The surface the binder covers is mostly helical and brings together stretches from both ends of the target, a GIY-YIG domain-containing protein from Pseudomonadota.

Target sequence: MANEDRIIAVYMMANRKQGALYTGVTSHLVQRVWQHREGIFGGFTQKYGCKTLVWYELHDEISTAIAREKSLKSYRRKNKINLITERNPDWKDLWFEITG

The binder is a nanobody, with binding loops CDR1, CDR2 and CDR3.

Starting sequence: QVQLQESGGGLVQAGGSLRLSCAASGNERSIRLLGWYRQAPGKEREFVAAIYGESFSWYADSVKGRFTISRDNAKNTVYLQMNSLKPEDTAVYYCASYASKYWGQGTQVTVSS

Computed backbone of the complex, before any changes:
Amino acid sequence: MANEDRIIAVYMMANRKQGALYTGVTSHLVQRVWQHREGIFGGFTQKYGCKTLVWYELHDEISTAIAREKSLKSYRRKNKINLITERNPDWKDLWFEITG
Amino acid sequence: QVQLQESGGGLVQAGGSLRLSCAASGNERSIRLLGWYRQAPGKEREFVAAIYGESFSWYADSVKGRFTISRDNAKNTVYLQMNSLKPEDTAVYYCASYASKYWGQGTQVTVSS
């Protein structure tokens, strides 16, 4: 019943505006982004310092989020940048948006 | 602004228990995500536990099963119950508002063998 923290999303982390990009999916967006920001999630984001949440898309079901993540991972880099820039042209850190 | 006030630190023998408290004041958004960090002498500050909202919490691997974070929203107070304490848990423990990057002054926990 802890629905206050169950936020199912596909998301992208970056290390700078138009920098290295990481695409992921989670059922607990706040915890996952916190892990990336702290550098304890490991892998790509730890290696390249991808600590800024620059894009996310909410989903009602984890299965649709997983399908969407797979689709986004096949995007060319320019198309990922376009998705981010369309909704977040300044590539602002969206952390306060999801924690508030 | 956010104010964070830790209490409950002290000296305890290995195997003992302590409960830390963090009294938080500030708007709800700025204190919705609260956590505990610790810093041992000569080491970097490390994450211990966090709580988001009423009851969603997570822990560093080194303290899982021994420490429990909890929250009393009526008092805007977060607790860290520390059981089965080890000398390696000796550190200054800090309460932090992660969303607003505010930190308390710290409370010393010393675990003697």

Numbering runs sequentially along each chain and follows no antibody scheme. All structures, and the effects of all substitutions, are computed rather than measured. The starting design has no reliable placement on the target.

## Mutant 1: p.Ser100Pro

According to the prediction, p.Ser100Pro likely enhances binding greatly. The binder now takes a defined position, with its CDR3 Pro100 just grazing target Phe96. So light a contact hardly explains the gain; proline may instead help by restricting the loop's backbone. This becomes the best design so far.

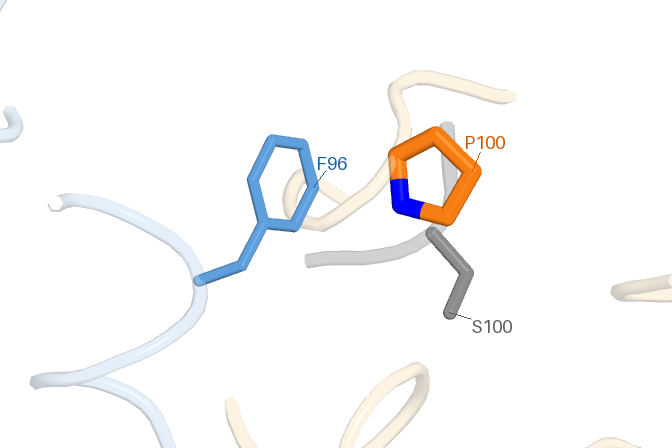
The p.Ser100Pro site, with the old side chain gray, the new one orange and the target, here Phe96, blue. In every panel, a dashed line is a polar contact in that particular model; the text goes by what most predictions agree on, which may be fewer bonds.

## Mutant 2: p.Arg29Leu/p.Glu54Tyr

With p.Arg29Leu/p.Glu54Tyr, the binder is predicted to hold the target far more loosely. Binder Arg29 lay against target Gly100, and binder Glu54 made a backbone hydrogen bond to target Glu4 despite their like charges. With both replaced by less polar residues, no dependable placement remains, and the pair is dropped.

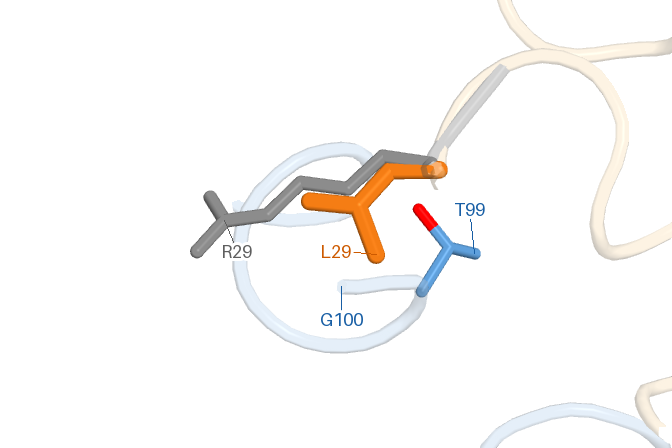
The p.Arg29Leu site near target Thr99 and Gly100, with the mutant overlaid on the earlier pose.

## Mutant 3: p.Leu33Lys/p.Trp58Leu

For modelled binding, p.Leu33Lys/p.Trp58Leu is very harmful. Binder Leu33 rested on target Trp34 and Trp95, and binder Trp58 on target Gln31 and Trp34. The mutant cannot be placed reliably, perhaps because lysine brings a charge between two aromatic rings, or because leucine covers less surface than tryptophan.

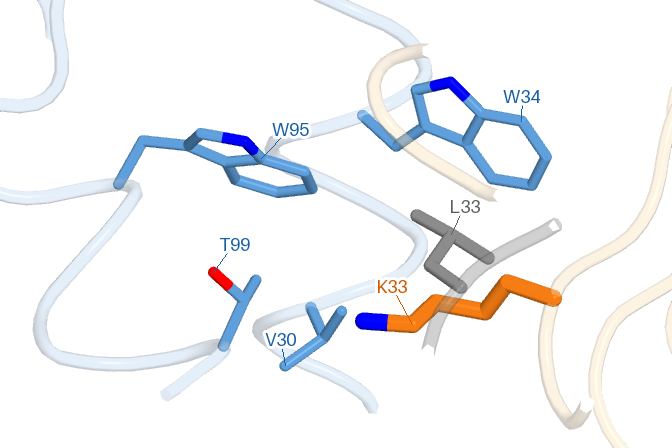
The p.Leu33Lys site with target Val30, Trp34, Trp95 and Thr99.

## Mutant 4: p.Arg32Glu/p.Tyr98Trp

Carrying p.Arg32Glu/p.Tyr98Trp, the binder is expected to bind much worse than the best design so far. Binder Arg32 only brushed target Thr99 and Gly100, while binder Tyr98 met target Trp34 and Glu38 and made a backbone hydrogen bond to Trp95. The complex becomes uncertain, and either the charge reversal or the larger ring could be responsible.

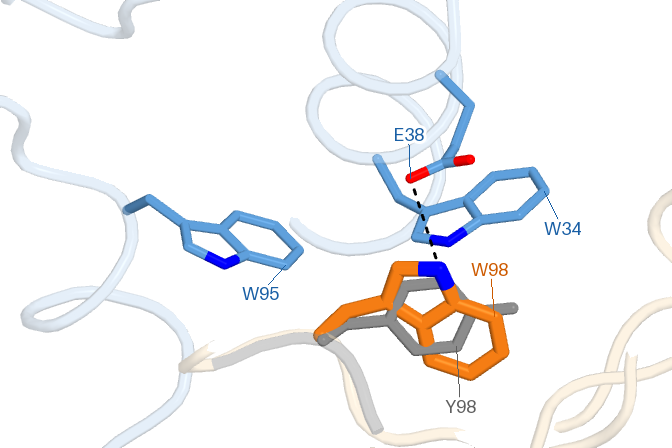
The p.Tyr98Trp site with target Trp34, Glu38 and Trp95.

## Mutant 5: p.Arg29Ser/p.Tyr52Phe

In the presence of p.Arg29Ser/p.Tyr52Phe, predicted binding appears enhanced. In CDR1, Ser29 keeps the contact with target Gly100. In CDR2, Phe52 still meets target Glu4 and Val30 but trades Asp5 for Thr99; losing the hydroxyl may suit this partly nonpolar spot. Target Glu4 also gains a salt bridge with binder Arg32 and is no longer close to the like charge of binder Glu54. Neither substitution can take sole credit, and both are carried forward.

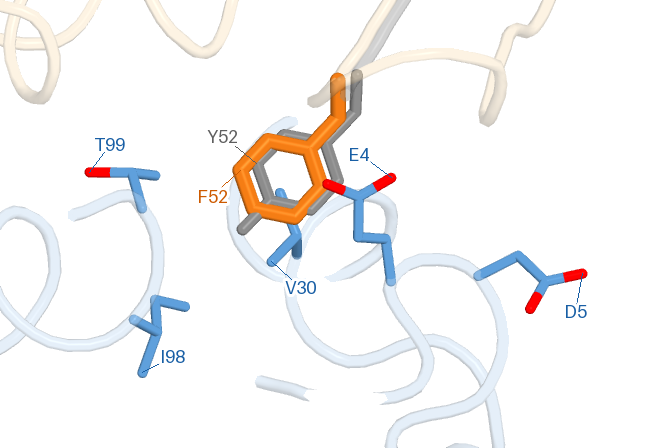
The p.Tyr52Phe site with target Glu4, Asp5, Val30 and Thr99.

## Mutant 6: p.Phe56Arg/p.Trp58Leu

The computation suggests that p.Phe56Arg/p.Trp58Leu sharply diminishes binding. In CDR2, Phe56 covered target Asp5, His28 and Gln31, and Trp58 covered target Gln31 and Trp34. Without these two broad rings the binder finds no convincing position, plausibly because too much packing disappears at once.

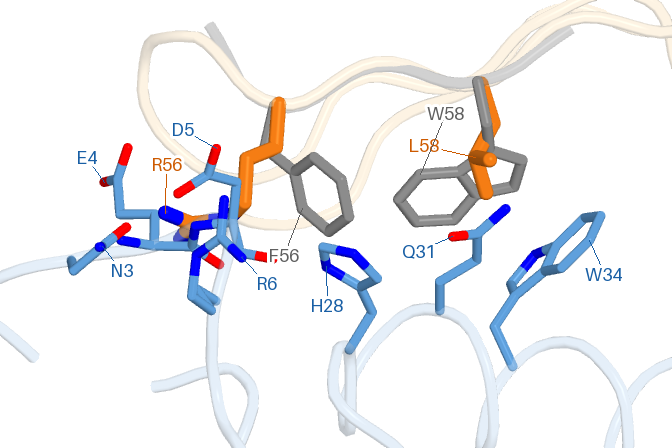
The p.Phe56Arg/p.Trp58Leu mutant overlaid on the earlier pose, near target Asp5, His28, Gln31 and Trp34.

## Mutant 7: p.Ala99Gly

With p.Ala99Gly, the binder is modelled as gripping the target more loosely. Ala99 in CDR3 sat against target Phe96, whereas glycine only skims target Trp95 and Phe96. The lost methyl group, or glycine's greater flexibility, probably accounts for the cost in this version of the loop.

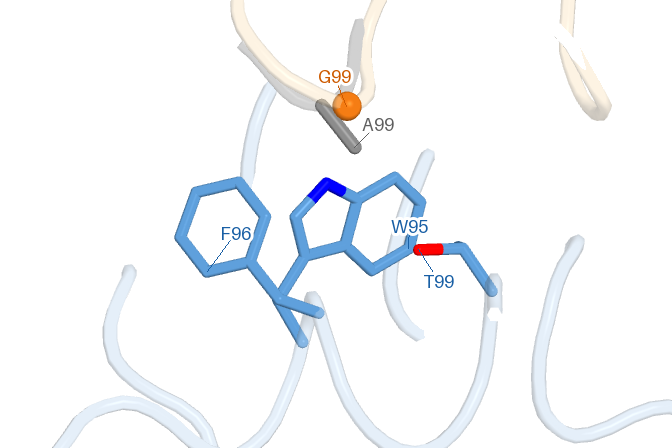
The p.Ala99Gly site with target Trp95, Phe96 and Thr99.

## Mutant 8: p.Ser29Phe/p.Phe56Tyr

For predicted binding, p.Ser29Phe/p.Phe56Tyr is harmful. Binder Phe29 still touches target Gly100, and binder Tyr56 keeps the old ring's contacts while adding a hydrogen bond to target Gln31. However, binder Glu54 loses its backbone hydrogen bond to target Glu4. A new bond need not be a net gain.

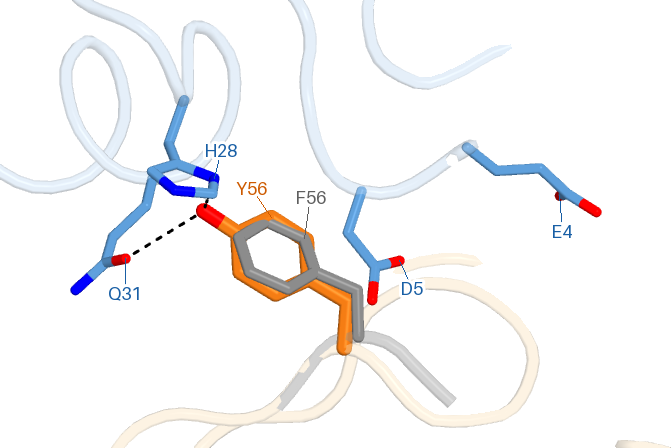
The p.Phe56Tyr site with target Glu4, Asp5, His28 and Gln31.

## Mutant 9: p.Phe56Asn/p.Ala99Gly

Carrying p.Phe56Asn/p.Ala99Gly, the binder is predicted to bind far worse than the best design so far. Binder Asn56 touches target Asp5 and makes a backbone hydrogen bond to it, but no longer reaches His28 or Gln31. Binder Gly99 again makes only faint contact, and the bond from binder Glu54 to target Glu4 disappears. Because p.Ala99Gly alone costs less, the small, polar asparagine probably adds damage of its own.

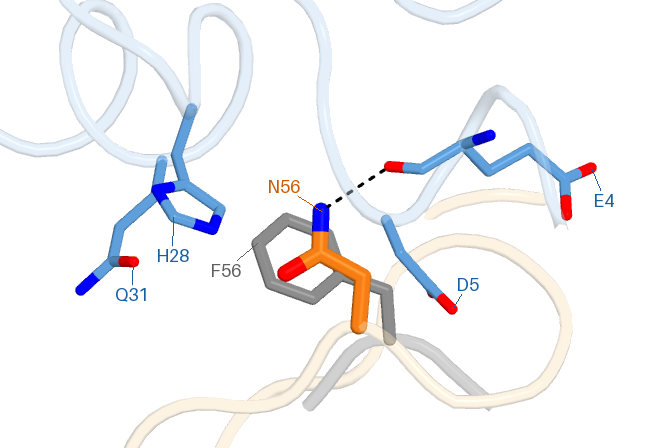
The p.Phe56Asn site with target Glu4, Asp5, His28 and Gln31.

## Mutant 10: p.Tyr98Pro

In the presence of p.Tyr98Pro, computed binding appears diminished. Binder Pro98 scarcely reaches target Trp34 and loses the backbone hydrogen bond to target Trp95, possibly because proline is rigid and lacks an amide hydrogen. The salt bridge from binder Lys101 to target Glu38 also goes. New contacts from binder Leu33 and Phe52, to target Thr99 and Ile7 respectively, evidently do not compensate.

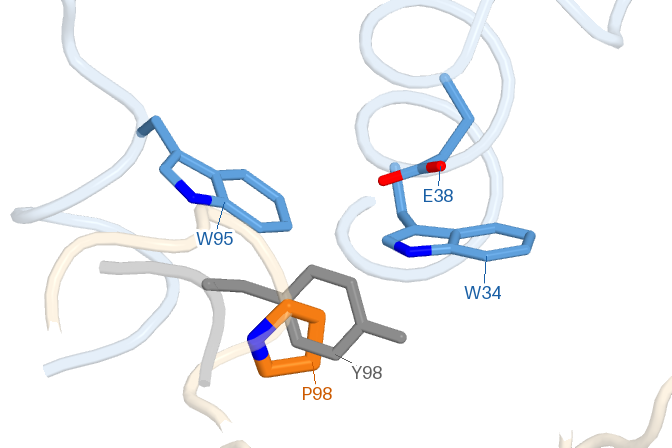
The p.Tyr98Pro site with target Trp34, Glu38 and Trp95.

## Mutant 11: p.Phe56Arg/p.Trp58Gln

According to the prediction, p.Phe56Arg/p.Trp58Gln likely diminishes binding. Binder Arg56 hydrogen-bonds to target His28 and Gln31, and binder Gln58 to target Gln31 and Gln35 while still touching Trp34. Other contacts appear too, but binder Phe52 leaves target Val30 and Thr99, and binder Glu54 loses its bond to target Glu4. The setback is smaller than in mutant 6, suggesting that, alongside Arg56, glutamine suits these polar neighbours better than leucine does.

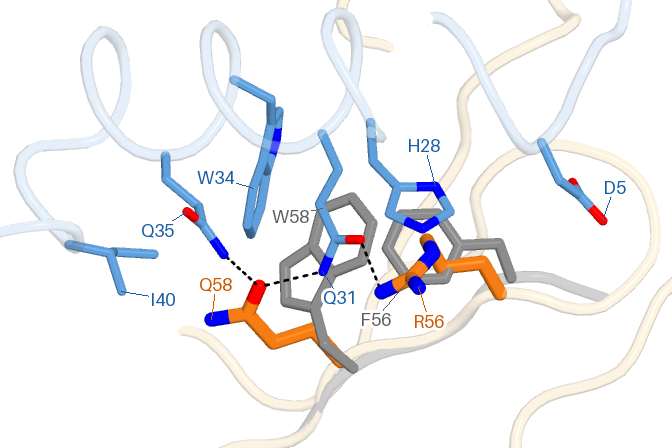
The p.Phe56Arg/p.Trp58Gln sites near target His28, Gln31, Trp34 and Gln35, with the old binder overlaid on the new pose.

## Mutant 12: p.Leu33Tyr/p.Tyr98Trp

With p.Leu33Tyr/p.Tyr98Trp, the binder is expected to bind much more loosely. Binder Leu33 and Tyr98 both engaged target Trp95, and enlarging the two leaves no trustworthy placement. Crowding around the target's tryptophans is a plausible cause, though neither substitution is tested alone.

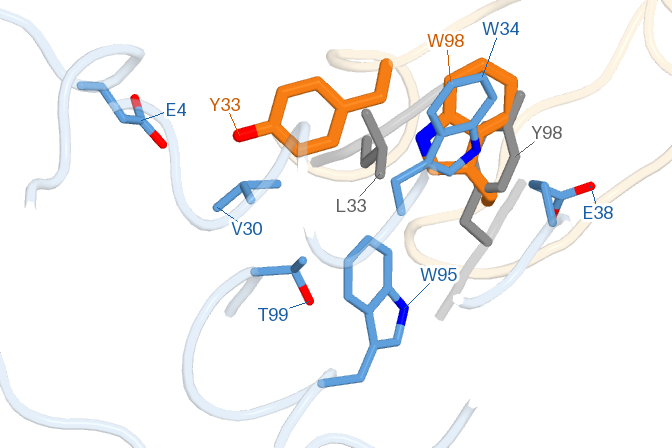
The p.Leu33Tyr/p.Tyr98Trp sites with target Val30, Trp34, Glu38 and Trp95.

## Mutant 13: p.Phe52Tyr/p.Tyr98Arg

For modelled binding, p.Phe52Tyr/p.Tyr98Arg is severely harmful. The binder shifts: its Arg98 leaves target Trp34 and Trp95 for Thr99, Gly100 and the backbone of Phe96, while its Tyr52 meets target Asp5, Ile7 and Val30. Despite some new contacts, target Glu4 loses its links to binder Arg32 and Glu54, and target Glu38 its hydrogen bond to binder Tyr37. The penalty may reflect this wider rearrangement.

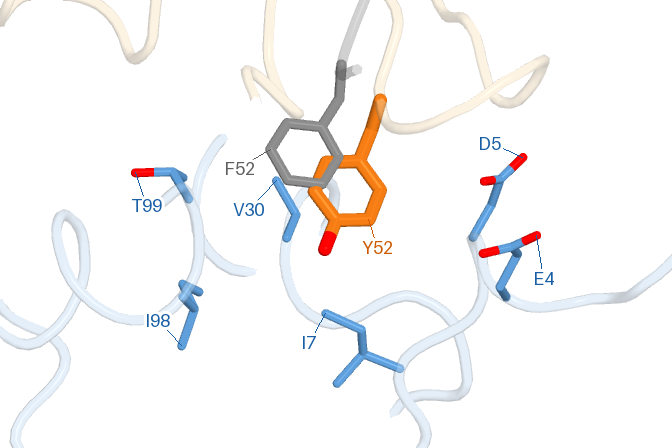
The p.Phe52Tyr site with target Glu4, Asp5, Ile7, Val30 and Thr99.

## Mutant 14: p.Phe52Val/p.Phe56His

Carrying p.Phe52Val/p.Phe56His, the binder is computed to bind far worse than the best design so far. Its two phenylalanines together covered target Glu4, Asp5, His28, Val30, Gln31 and Thr99, and no clear binding position survives their replacement. Valine may be too short, or histidine too polar, to maintain that cover.

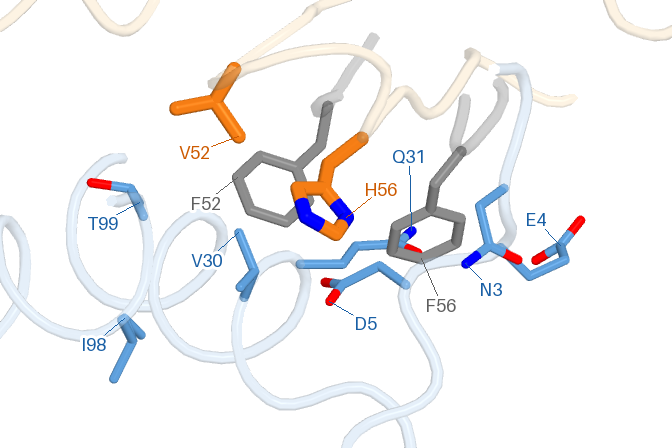
The p.Phe52Val/p.Phe56His sites with target Glu4, Asp5, Val30, Gln31 and Thr99.

## Mutant 15: p.Tyr98Leu/p.Ala99Gly

In the presence of p.Tyr98Leu/p.Ala99Gly, predicted binding appears enhanced. Binder Leu98 keeps the backbone hydrogen bond to target Trp95, and binder Gly99 now makes one too. Their predecessors' packing against target Trp34 and Phe96 is lost, as is the salt bridge from binder Lys101 to target Glu38. Glycine alone was unfavorable, so its flexibility may pay off only beside the smaller leucine, although leucine is never tested alone. Both substitutions are carried forward.

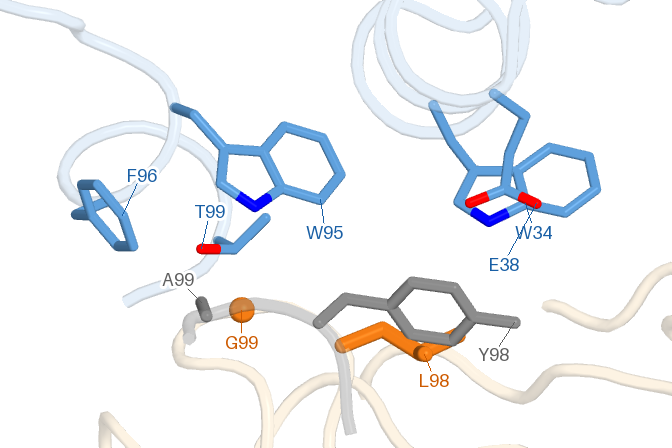
The p.Tyr98Leu/p.Ala99Gly sites with target Trp34, Glu38, Trp95 and Phe96.

## Mutant 16: p.Ser29Gly/p.Leu33Ile

The computation suggests that p.Ser29Gly/p.Leu33Ile greatly diminishes binding. Binder Ser29 lay against target Gly100 and binder Leu33 against target Trp95, but the mutant has no dependable placement. Glycine may loosen CDR1, or isoleucine, which branches closer to the backbone, may fit poorly where leucine sat.

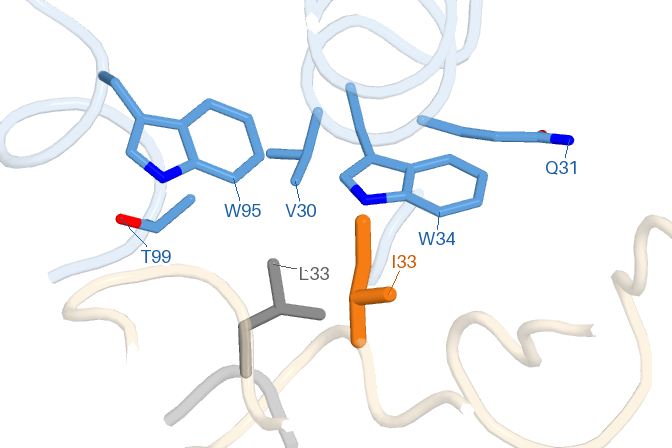
The p.Leu33Ile site with target Val30, Trp34, Trp95 and Thr99.

## What the predictions favor

The best design overall is mutant 15, which carries p.Arg29Ser/p.Tyr52Phe/p.Tyr98Leu/p.Ala99Gly/p.Ser100Pro. It has a confidently modelled interface and is predicted to bind far better than the starting design.

Final sequence: QVQLQESGGGLVQAGGSLRLSCAASGNESSIRLLGWYRQAPGKEREFVAAIFGESFSWYADSVKGRFTISRDNAKNTVYLQMNSLKPEDTAVYYCASLGPKYWGQGTQVTVSS

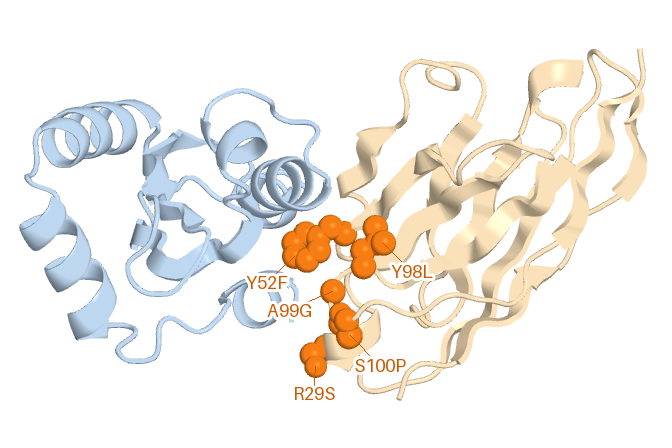
The whole final complex, with the target pale blue, the binder pale orange and side chains that differ from the start as orange spheres.

The predictions favor aromatic cover from the binder: Phe52 on target Val30 and Thr99, Phe56 on target Asp5, His28 and Gln31, Trp58 on target Gln31 and Trp34, and framework Phe47 on target Trp34. In CDR1, they favor Leu33 against target Trp95 and accept a small Ser29 by target Gly100. In CDR3, they favor Pro100 and the Leu98–Gly99 pair, with its backbone hydrogen bonds to target Trp95. Target Glu4 is held by a salt bridge from binder Arg32 and a backbone hydrogen bond from binder Glu54, whose like charge is again close by in the final design.

They disfavor trading the CDR2 rings for smaller or more polar side chains, even when hydrogen bonds are gained. Mutants that replace binder Leu33, or put proline, tryptophan or arginine at binder position 98, also fare worse. Most of these substitutions come in pairs, so the lessons are firmer for combinations than for single residues.